Scientist: The target is the sporulation transcriptional regulator SpoIIID: MKGIVEERAIKLGEYIVENKYTVRKAAAKFGISKSTVHKDVTDRLKTINPWLYREVGRVLEQNKQERHMRGGEATRQKYMHIKG

The starting antibody Fv, numbered sequentially along each chain, is: VH: EVQLQESGPSLVKPSQTLSLTCSVTGDTTLDDIWSWIRKFPGNKLEYMGYISEDFEQGYHPSLKSRISITRDTSKNQHYLQLSSVTTEDTATYYCANGGYEYWGEGTLVTVSA VL: DIVLTQSPATLSVTPGDSVSLSCRASQSVGFNIHWYQQKSHESPRLLIKYNFRLLSGIPSRFSGSGSGTDFTLSINSVETEDFGMYFCQQQSVDNRTFGGGTKLEIK

Structure prediction before any mutation:
């Protein structure tokens, strides 16, 4: 049987993919530290479910790119009166 | 447990904008993505798009020019707008969470002159 | 778009039979295949995530197999409540597609 830590790593990985979590948001949502999230989705998940590990990595990288774009958009909206 | 319910008009005329509301209740602590899906006559399912709690949107490429998904966090609602509808947009419309574990009951929208 | 082709379109069986429903992707999706059941007048019901993960409350007679482009939903010893439509889905954040479905019906 998979242990509690393995089940958390799998669930965390699935929620990150399904909800596009950043590491920070995943930590807040799961009530665990960012270092625990990182360990779960890198060290642990890589061994437990390599395919999910790769998908999580893809989503986290996509989130970085979109956060940069979102940040630029928010700055632009600030100068143009942000619309809701 | 999350519950979703679609609402809006059941009949829309061609060239108008279809507007639907998804109301969400229950424990949404872990959910961040909310999606719209439709089912055409003949049982074909089509993913339409999503909105996140951070107001990030993603749309199916075939709908990108006509679709808008928005939300009101104070009401825990998300909205679908599909412009310039034709009879080919007649379908049952569903909302769902990001993991598709929870779906609304669906609402049939008929596009007819 | 990634096209998912489900076969057969209709599968007629007697309760107690074991069945396999096919889903083929136009390009590799790894294990990113999800299976749904939809009975008449109901919303889709998620059965299996990521090809292998059976959701809580779903009977163990359901299982997924395959990888890459060829996937199978197996139902071991079909029960009367299993009749209905079955859909496969691949998902990504930006482009999620469904198969055309297989109707499982009583012979």
């Amino acid at each position: 049987m998979k242990g509690i830590v393995e089940e958390r790593a799998i669930k965390l990985g699935e929620y990150i993919v399904e909800n596009k979590y950043t590491v920070r948001k995943a930590a807040a949502k799961f009530g665990i530290s960012k270092s625990t999230v990182h360990k779960d989705v890198t060290d642990r998940l890589k061994t437990i479910n390599p395919w999910l590990y790769r998908e999580v990595g893809r989503v986290l990288e996509q989130n970085k790119q979109e956060r940069h774009m979102r940040g630029g958009e928010a700055t632009r909206q600030k100068y143009m009166h942000i619309k809701g | 447990e999350v519950q979703l319910q679609e609402s809006g008009p059941s009949l829309v005329k061609p060239s108008q904008t279809l507007s639907l509301t998804c109301s969400v209740t229950g424990d949404t602590t872990l959910d961040d993505i909310w999606s719209w899906i439709r089912k055409f006559p003949g049982n074909k399912l089509e993913y339409m798009g999503y909105i996140s709690e951070d107001f990030e949107q993603g749309y199916h490429p075939s709908l990108k020019s006509r679709i808008s998904i928005t939300r009101d966090t104070s009401k825990n609602q998300h909205y679908l707008q599909l412009s310039s509808v034709t009879t080919e947009d007649t379908a049952t419309y569903y909302c769902a969470n990001g993991g598709y574990e929870y779906w609304g009951e669906g609402t049939l929208v008929t596009v007819s002159a | 778009d990634i096209v998912l082709t489900q076969s057969p379109a209709t599968l007629s069986v007697t309760p107690g039979d074991s069945v396999s429903l096919s889903c083929r992707a136009s390009q590799s999706v790894g294990f990113n295949i999800h299976w749904y059941q939809q009975k008449s007048h109901e919303s889709p019901r998620l059965l299996i995530k990521y090809n292998f993960r059976l959701l809580s409350g779903i009977p163990s007679r359901f299982s997924g197999s395959g990888s890459g482009t060829d996937f199978t939903l197996s139902i071991n010893s079909v029960e009367t409540e299993d009749f209905g439509m079955y859909f496969c889905q691949q998902q990504s954040v930006d482009n999620r597609t469904f198969g055309g479905g297989t109707k499982l019906e009583i012979k």

Colleague: The structures and outcomes here are all computed, so nothing said about binding comes from a measurement.

Scientist: What happens in the first round, with VL Y50F in CDR-L2?

Colleague: It ranks lower than the starting design, which stays our reference. VL Y50 rests against target E14 and W51 and hydrogen-bonds to target E18. Phenylalanine keeps the ring but lacks the hydroxyl, so losing that bond is the likely cost, though the variant has no reliable pose.

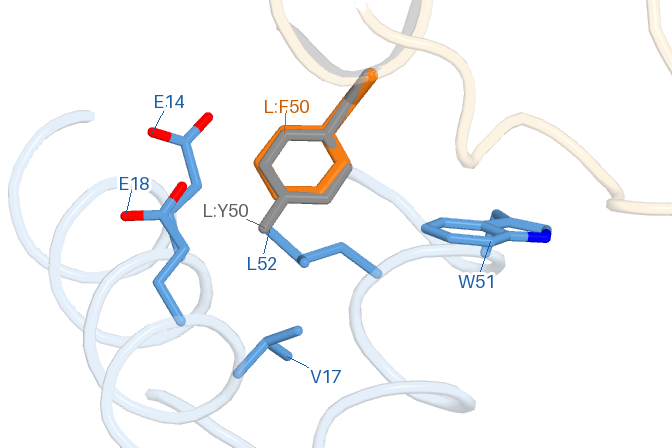
VL Y50F is overlaid on the reference pose near target E14, E18 and W51, with the old side chain gray, the new one orange and target residues blue. Dashes in these pictures mark polar contacts in a single prediction; the description keeps to bonds found in a majority of the models.

Scientist: What about VH L30T with VL F31Y and R53K?

Colleague: Together they are predicted to impair binding greatly. In the reference, VH L30 nestles against target Y15, K29 and F30, VL F31 against target W51, and VL R53 forms a salt bridge with target E14. Threonine offers less hydrophobic surface, which may hurt, but the new pose is uncertain and no mutation is isolated.

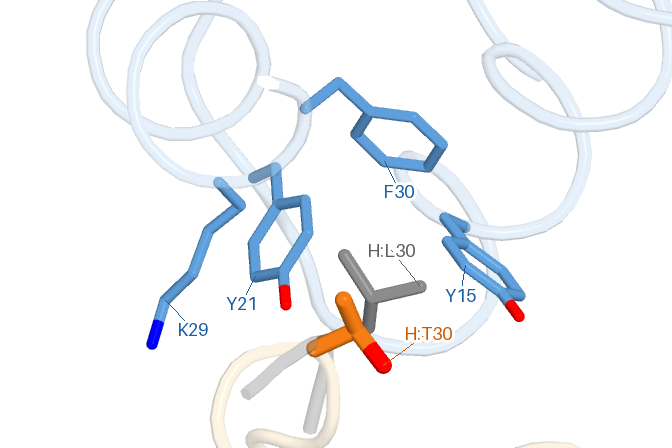
VH L30T is shown with target Y15, Y21, K29 and F30.

Scientist: And VH T29I, in CDR-H1?

Colleague: That ranks lower. VH T29 hydrogen-bonds to target K29 through its backbone, which isoleucine could also do in principle. Without a dependable pose for the variant, the contacts don't explain the drop.

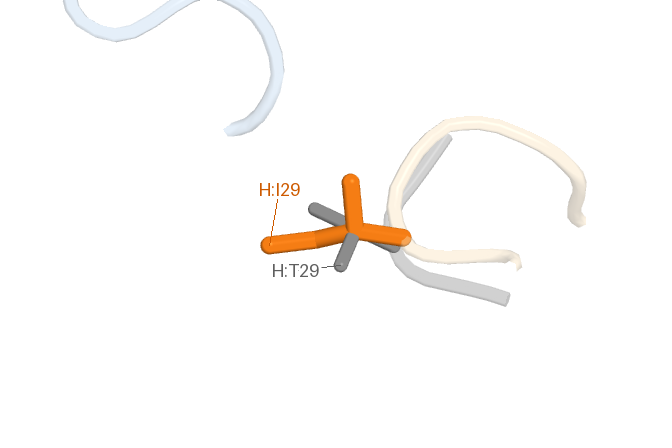
VH T29I is shown, with no target residue near enough to draw.

Scientist: How does VH D32E fare with VL R53M and D94G?

Colleague: It ranks far lower. VH D32 forms salt bridges with target K25 and K29, and glutamate moves that charge outward. Methionine cannot keep VL R53's bridge to target E14. These changes may outweigh removing VL D94 from near the similarly charged target E66, but the variant cannot be placed with confidence.

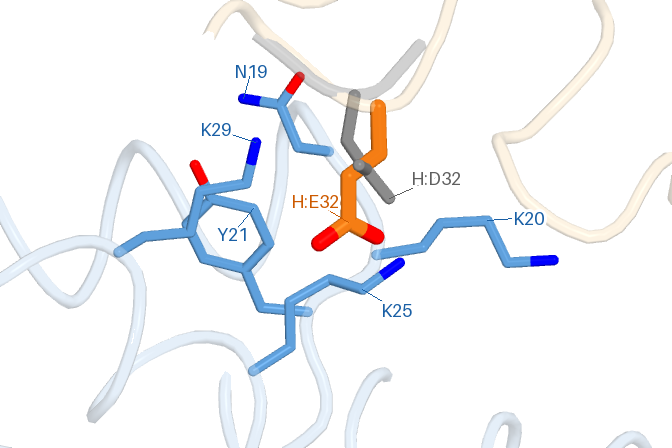
VH D32E is overlaid on the reference pose beside target N19, Y21, K25 and K29.

Scientist: What does VH I33R do?

Colleague: It is predicted to improve binding, and becomes the reference. Like isoleucine, this CDR-H1 arginine lies against target N19 and K20 and bonds to N19 through its own backbone. It adds a hydrogen bond to the backbone of N19. Its long side chain seems to preserve the packing while supplying a polar tip.

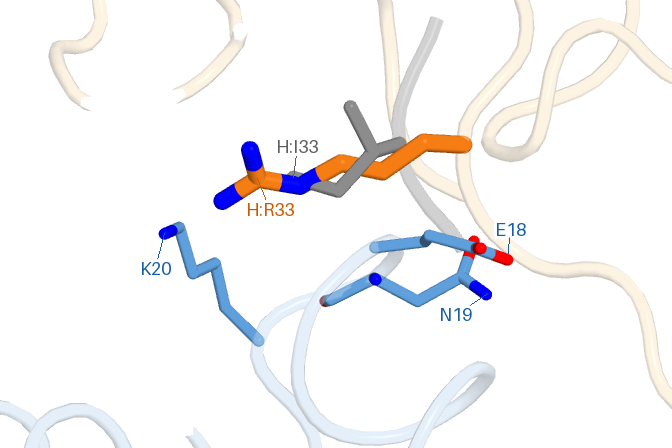
VH I33R appears beside target E18, N19 and K20.

Scientist: Suppose VH G99D and E101D come with VL Y50R?

Colleague: The design ranks far lower. In CDR-H3, VH G99 grazes target E18, and VH E101 is near target E14 and E18, so an added acid could be repelled. VL Y50 also gives up the ring that meets target W51. Either could matter, and no trustworthy pose emerges.

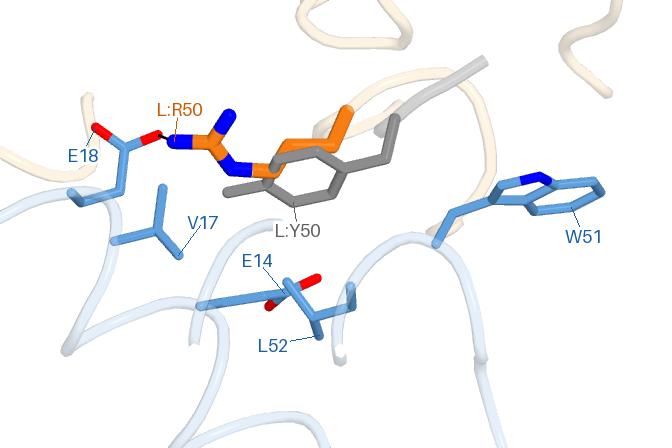
VL Y50R is drawn with target E14, V17, E18, W51 and L52.

Scientist: And VH G98S, also in CDR-H3?

Colleague: The ranking is about level, so the reference stands. Glycine only brushes target E18 and N19, whereas serine hydrogen-bonds to N19. A small hydroxyl fits here, but its bond may only repay the cost of shedding water.

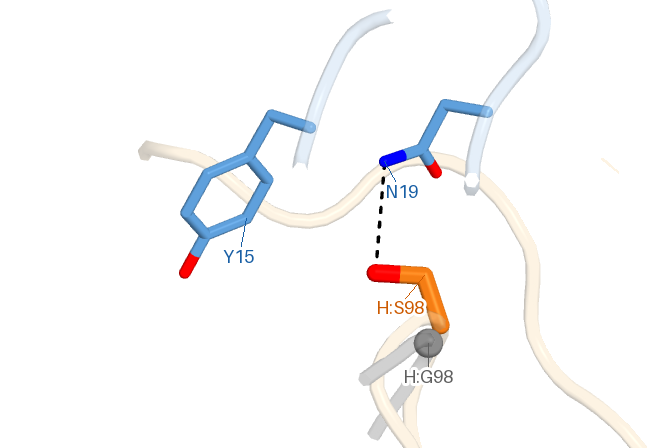
VH G98S is shown near target Y15 and N19.

Scientist: What does VH D32E do by itself?

Colleague: It is predicted to impair binding. Both acids make a backbone hydrogen bond to target N19, contact target N19 and Y21, and pair with target K25. The contacts therefore offer no explanation, although the longer, more flexible glutamate may be harder to hold in place.

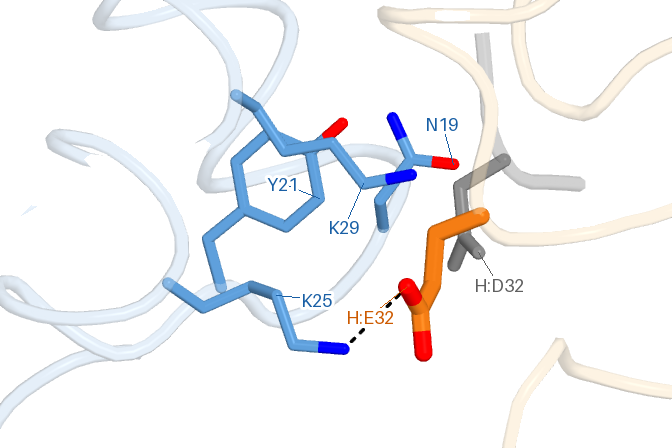
VH D32E sits among target N19, Y21, K25 and K29.

Scientist: How about VL G30E, in CDR-L1?

Colleague: Predicted binding is essentially unchanged, and the mutation isn't kept. Glycine has no consistent contact, while glutamate touches and hydrogen-bonds to target W51 and forms a salt bridge with target R58. It also approaches target E55, whose negative charge may cancel those gains.

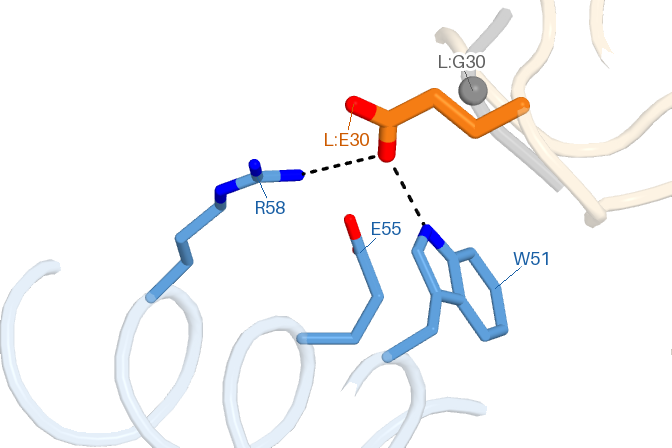
VL G30E is shown with target W51, E55 and R58.

Scientist: What comes of VL F31L, F52H and R53N?

Colleague: They rank far lower, and the pose moves. VL L31 still meets target W51, but VL H52 loses phenylalanine's packing against target N49 and W51. VL N53 only skims target E14 and N49, without the salt bridge. The two CDR-L2 losses are plausible causes, though neither is tested alone.

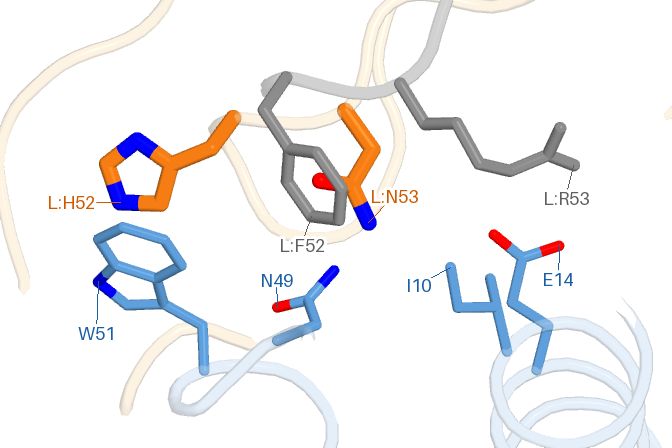
VL R53N and F52H appear with target I10, E14, N49 and W51.

Scientist: And VH L30Y with VL K49I and F52Q?

Colleague: That set is predicted to impair binding severely. VL K49, a framework residue, bridges to target E14 and E18, which isoleucine cannot do. Glutamine removes VL F52's ring from beside target W51, and tyrosine may crowd VH L30's site at target Y15 and F30. The pose is too uncertain to check these ideas.

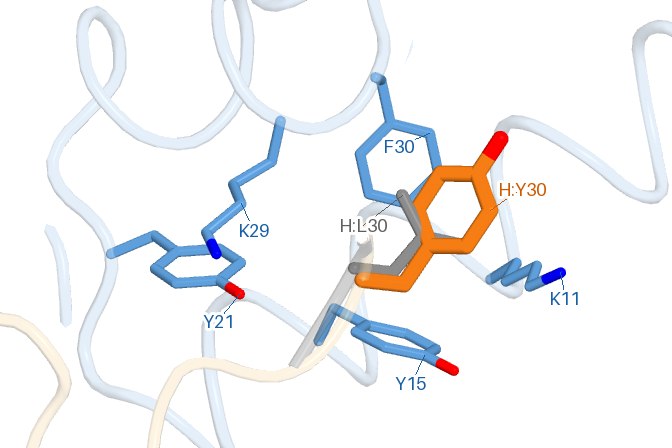
VH L30Y is overlaid on the reference pose near target Y15, Y21, K29 and F30.

Scientist: Where does VH D32E land with VH G98V and VL F52D?

Colleague: Lower than the reference, in a shifted pose. VH E32 bridges to target K29 as well as K25, and VH V98 presses against target E18 and N19, but VL D52 loses the contacts with target N49 and W51. Since VH D32E ranks lower alone, that lost packing needn't be the whole cause.

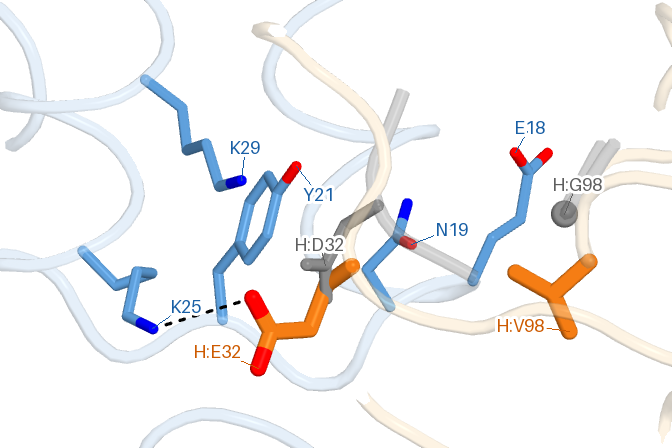
VH D32E and G98V are drawn with target E18, N19, Y21, K25 and K29.

Scientist: What about VH D32P and R33N with VL R53L?

Colleague: They rank far lower, with no reliable pose. Proline removes the charge that pairs with target K25 and constrains a backbone that bonds to target N19. Asparagine lacks arginine's reach along target N19 and K20, and leucine cannot bridge to target E14. Any of these could contribute.

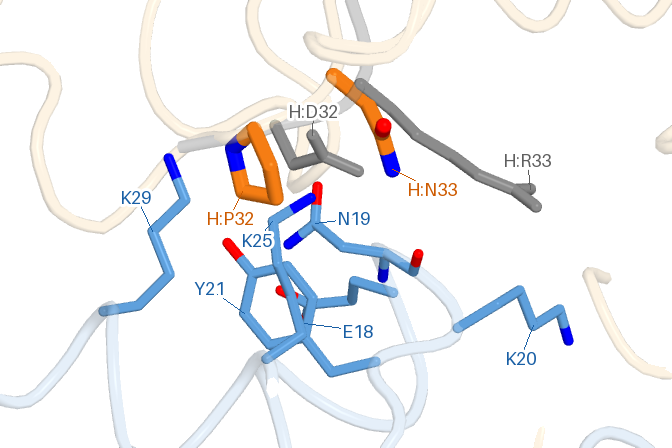
VH R33N and D32P are overlaid on the reference pose by target N19, K20, Y21 and K25.

Scientist: How do VH D31S, VH G98S and VL G30E fare together?

Colleague: They rank higher, and all three enter the reference. VH D31's backbone bond to target K29 gives way to glancing contacts, and the pose shifts. VH S98 again bonds to target N19, and VL E30 engages target W51 and R58. Those two are neutral singly, so the gain may come from VH D31S or from the combination.

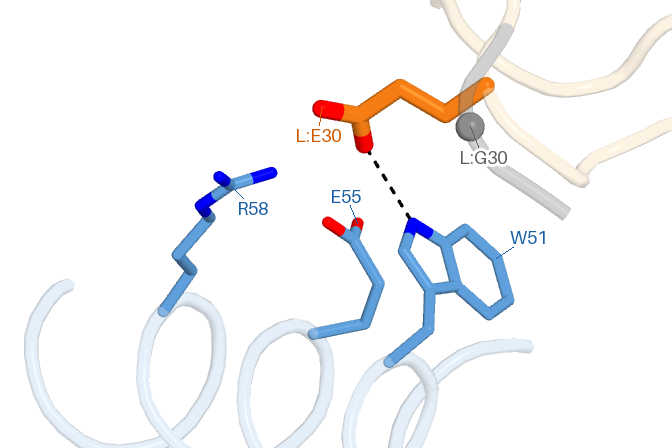
VL G30E appears beside target W51, E55 and R58.

Scientist: What follows from VH T28S, D32E and E53Y?

Colleague: They are predicted to impair binding. VH position 28 has no steady contact either way. VH E32 pairs with target K25 and K29 but stops packing against target N19 and Y21. In CDR-H2, tyrosine forfeits VH E53's bridge to K29, and VH D54 loses its bridge to K25. The earlier arrangement of acids seems to suit these lysines better.

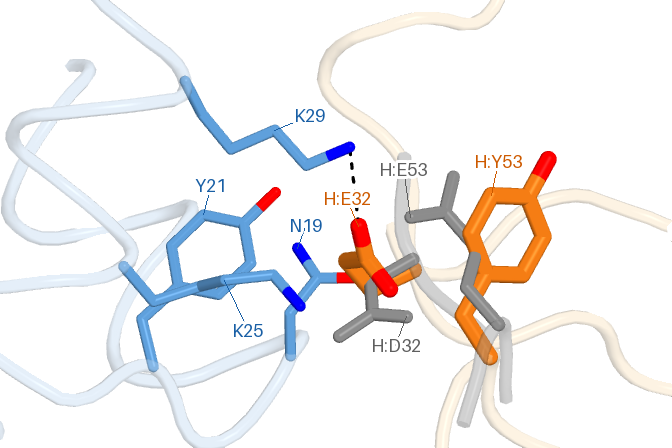
VH D32E and E53Y are shown with target N19, Y21, K25 and K29.

Scientist: And the reversal VH S31D, with VL R53M and D94G?

Colleague: This round ranks far lower. VH D31 regains its backbone bond to target K29, and VL position 94 has no stable contact before or after. VL M53 touches target E14 and L52 but makes no salt bridge. That loss is a suspect, although VL E30's bond to target W51 and VH L30's contact with target K29 also disappear.

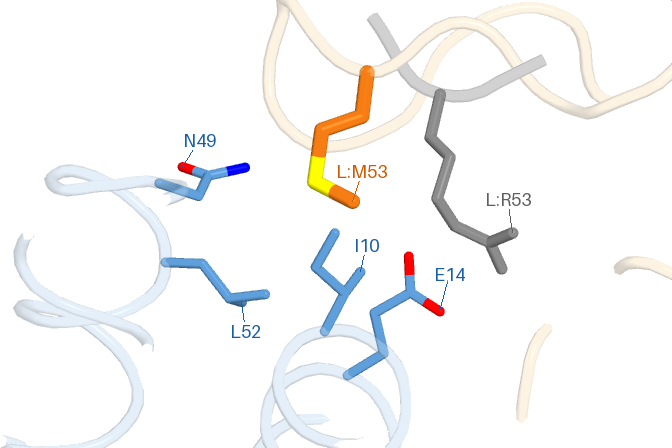
VL R53M is drawn with target I10, E14, N49 and L52.

Scientist: What does VH T29N do?

Colleague: It ranks lower. Asparagine keeps the backbone bond to target K29 and adds a bond to that residue's backbone, but VH R33 loses its bond to the backbone of target N19. A local gain may thus disturb a more useful contact along the loop.

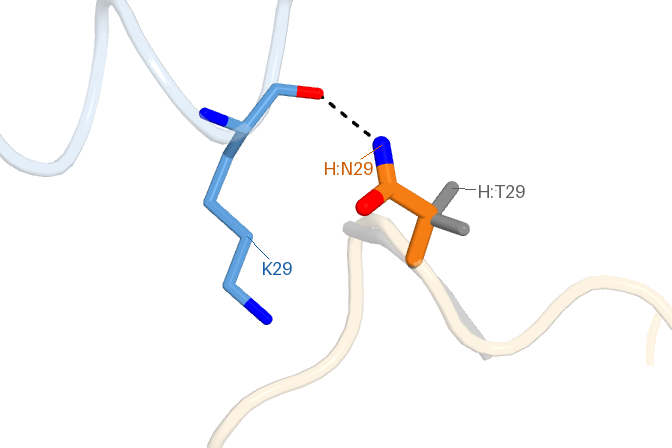
VH T29N is shown beside target K29.

Scientist: How about VH S31D and Y59S with VL R53N?

Colleague: They are predicted to impair binding sharply. VH D31 recovers its bond to target K29, and VH S59 just grazes target I82. VL N53 replaces arginine's packing and salt bridge at target E14 with a hydrogen bond. A short, neutral amide is probably a poor substitute, though the reversal at VH 31 may share the blame.

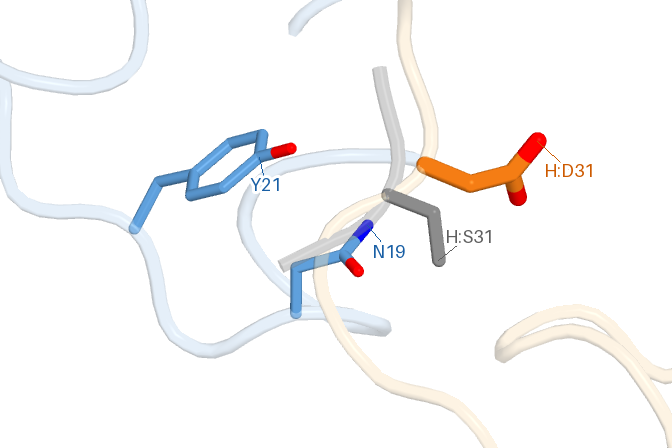
VH S31D appears with target N19 and Y21.

Scientist: Which design ranks highest overall?

Colleague: The one carrying VH D31S, I33R and G98S with VL G30E. It ranks far higher than the start, and its predicted interface is moderately confident. Its sequence is: VH: EVQLQESGPSLVKPSQTLSLTCSVTGDTTLSDRWSWIRKFPGNKLEYMGYISEDFEQGYHPSLKSRISITRDTSKNQHYLQLSSVTTEDTATYYCANSGYEYWGEGTLVTVSA VL: DIVLTQSPATLSVTPGDSVSLSCRASQSVEFNIHWYQQKSHESPRLLIKYNFRLLSGIPSRFSGSGSGTDFTLSINSVETEDFGMYFCQQQSVDNRTFGGGTKLEIK

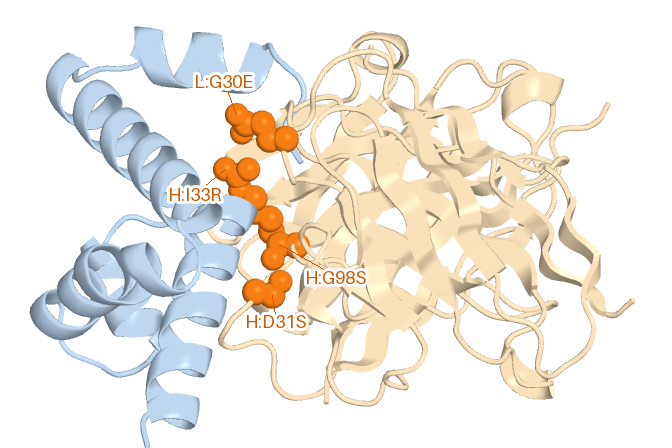
The final complex shows the target in pale blue, the binder in pale orange and the side chains that differ from the start as orange spheres.

Scientist: So what does this target want from a binder?

Colleague: The predictions favor matching two charged patches. Target E14 and E18 take the positive VL K49 and R53, plus the hydroxyl of VL Y50. Target K25 and K29 take the acidic VH D32, E53 and D54, with aspartate preferred at 32. Target N19 suits hydrogen bonding from VH R33, the only mutation predicted to improve binding by itself.

They also favor leucine at VH 30 against target Y15 and F30, and aromatic rings at VL 31 and 50 against target W51. Serines at VH 31 and 98 with glutamate at VL 30 are supported only as a set.

They argue against lengthening VH D32, removing VL Y50's hydroxyl, or putting isoleucine or asparagine at VH 29. Every design that replaces VL R53, even with lysine, ranks far lower, though always alongside other mutations. An extra modelled contact is not enough by itself, especially when it comes near a like charge or at the expense of an existing bond.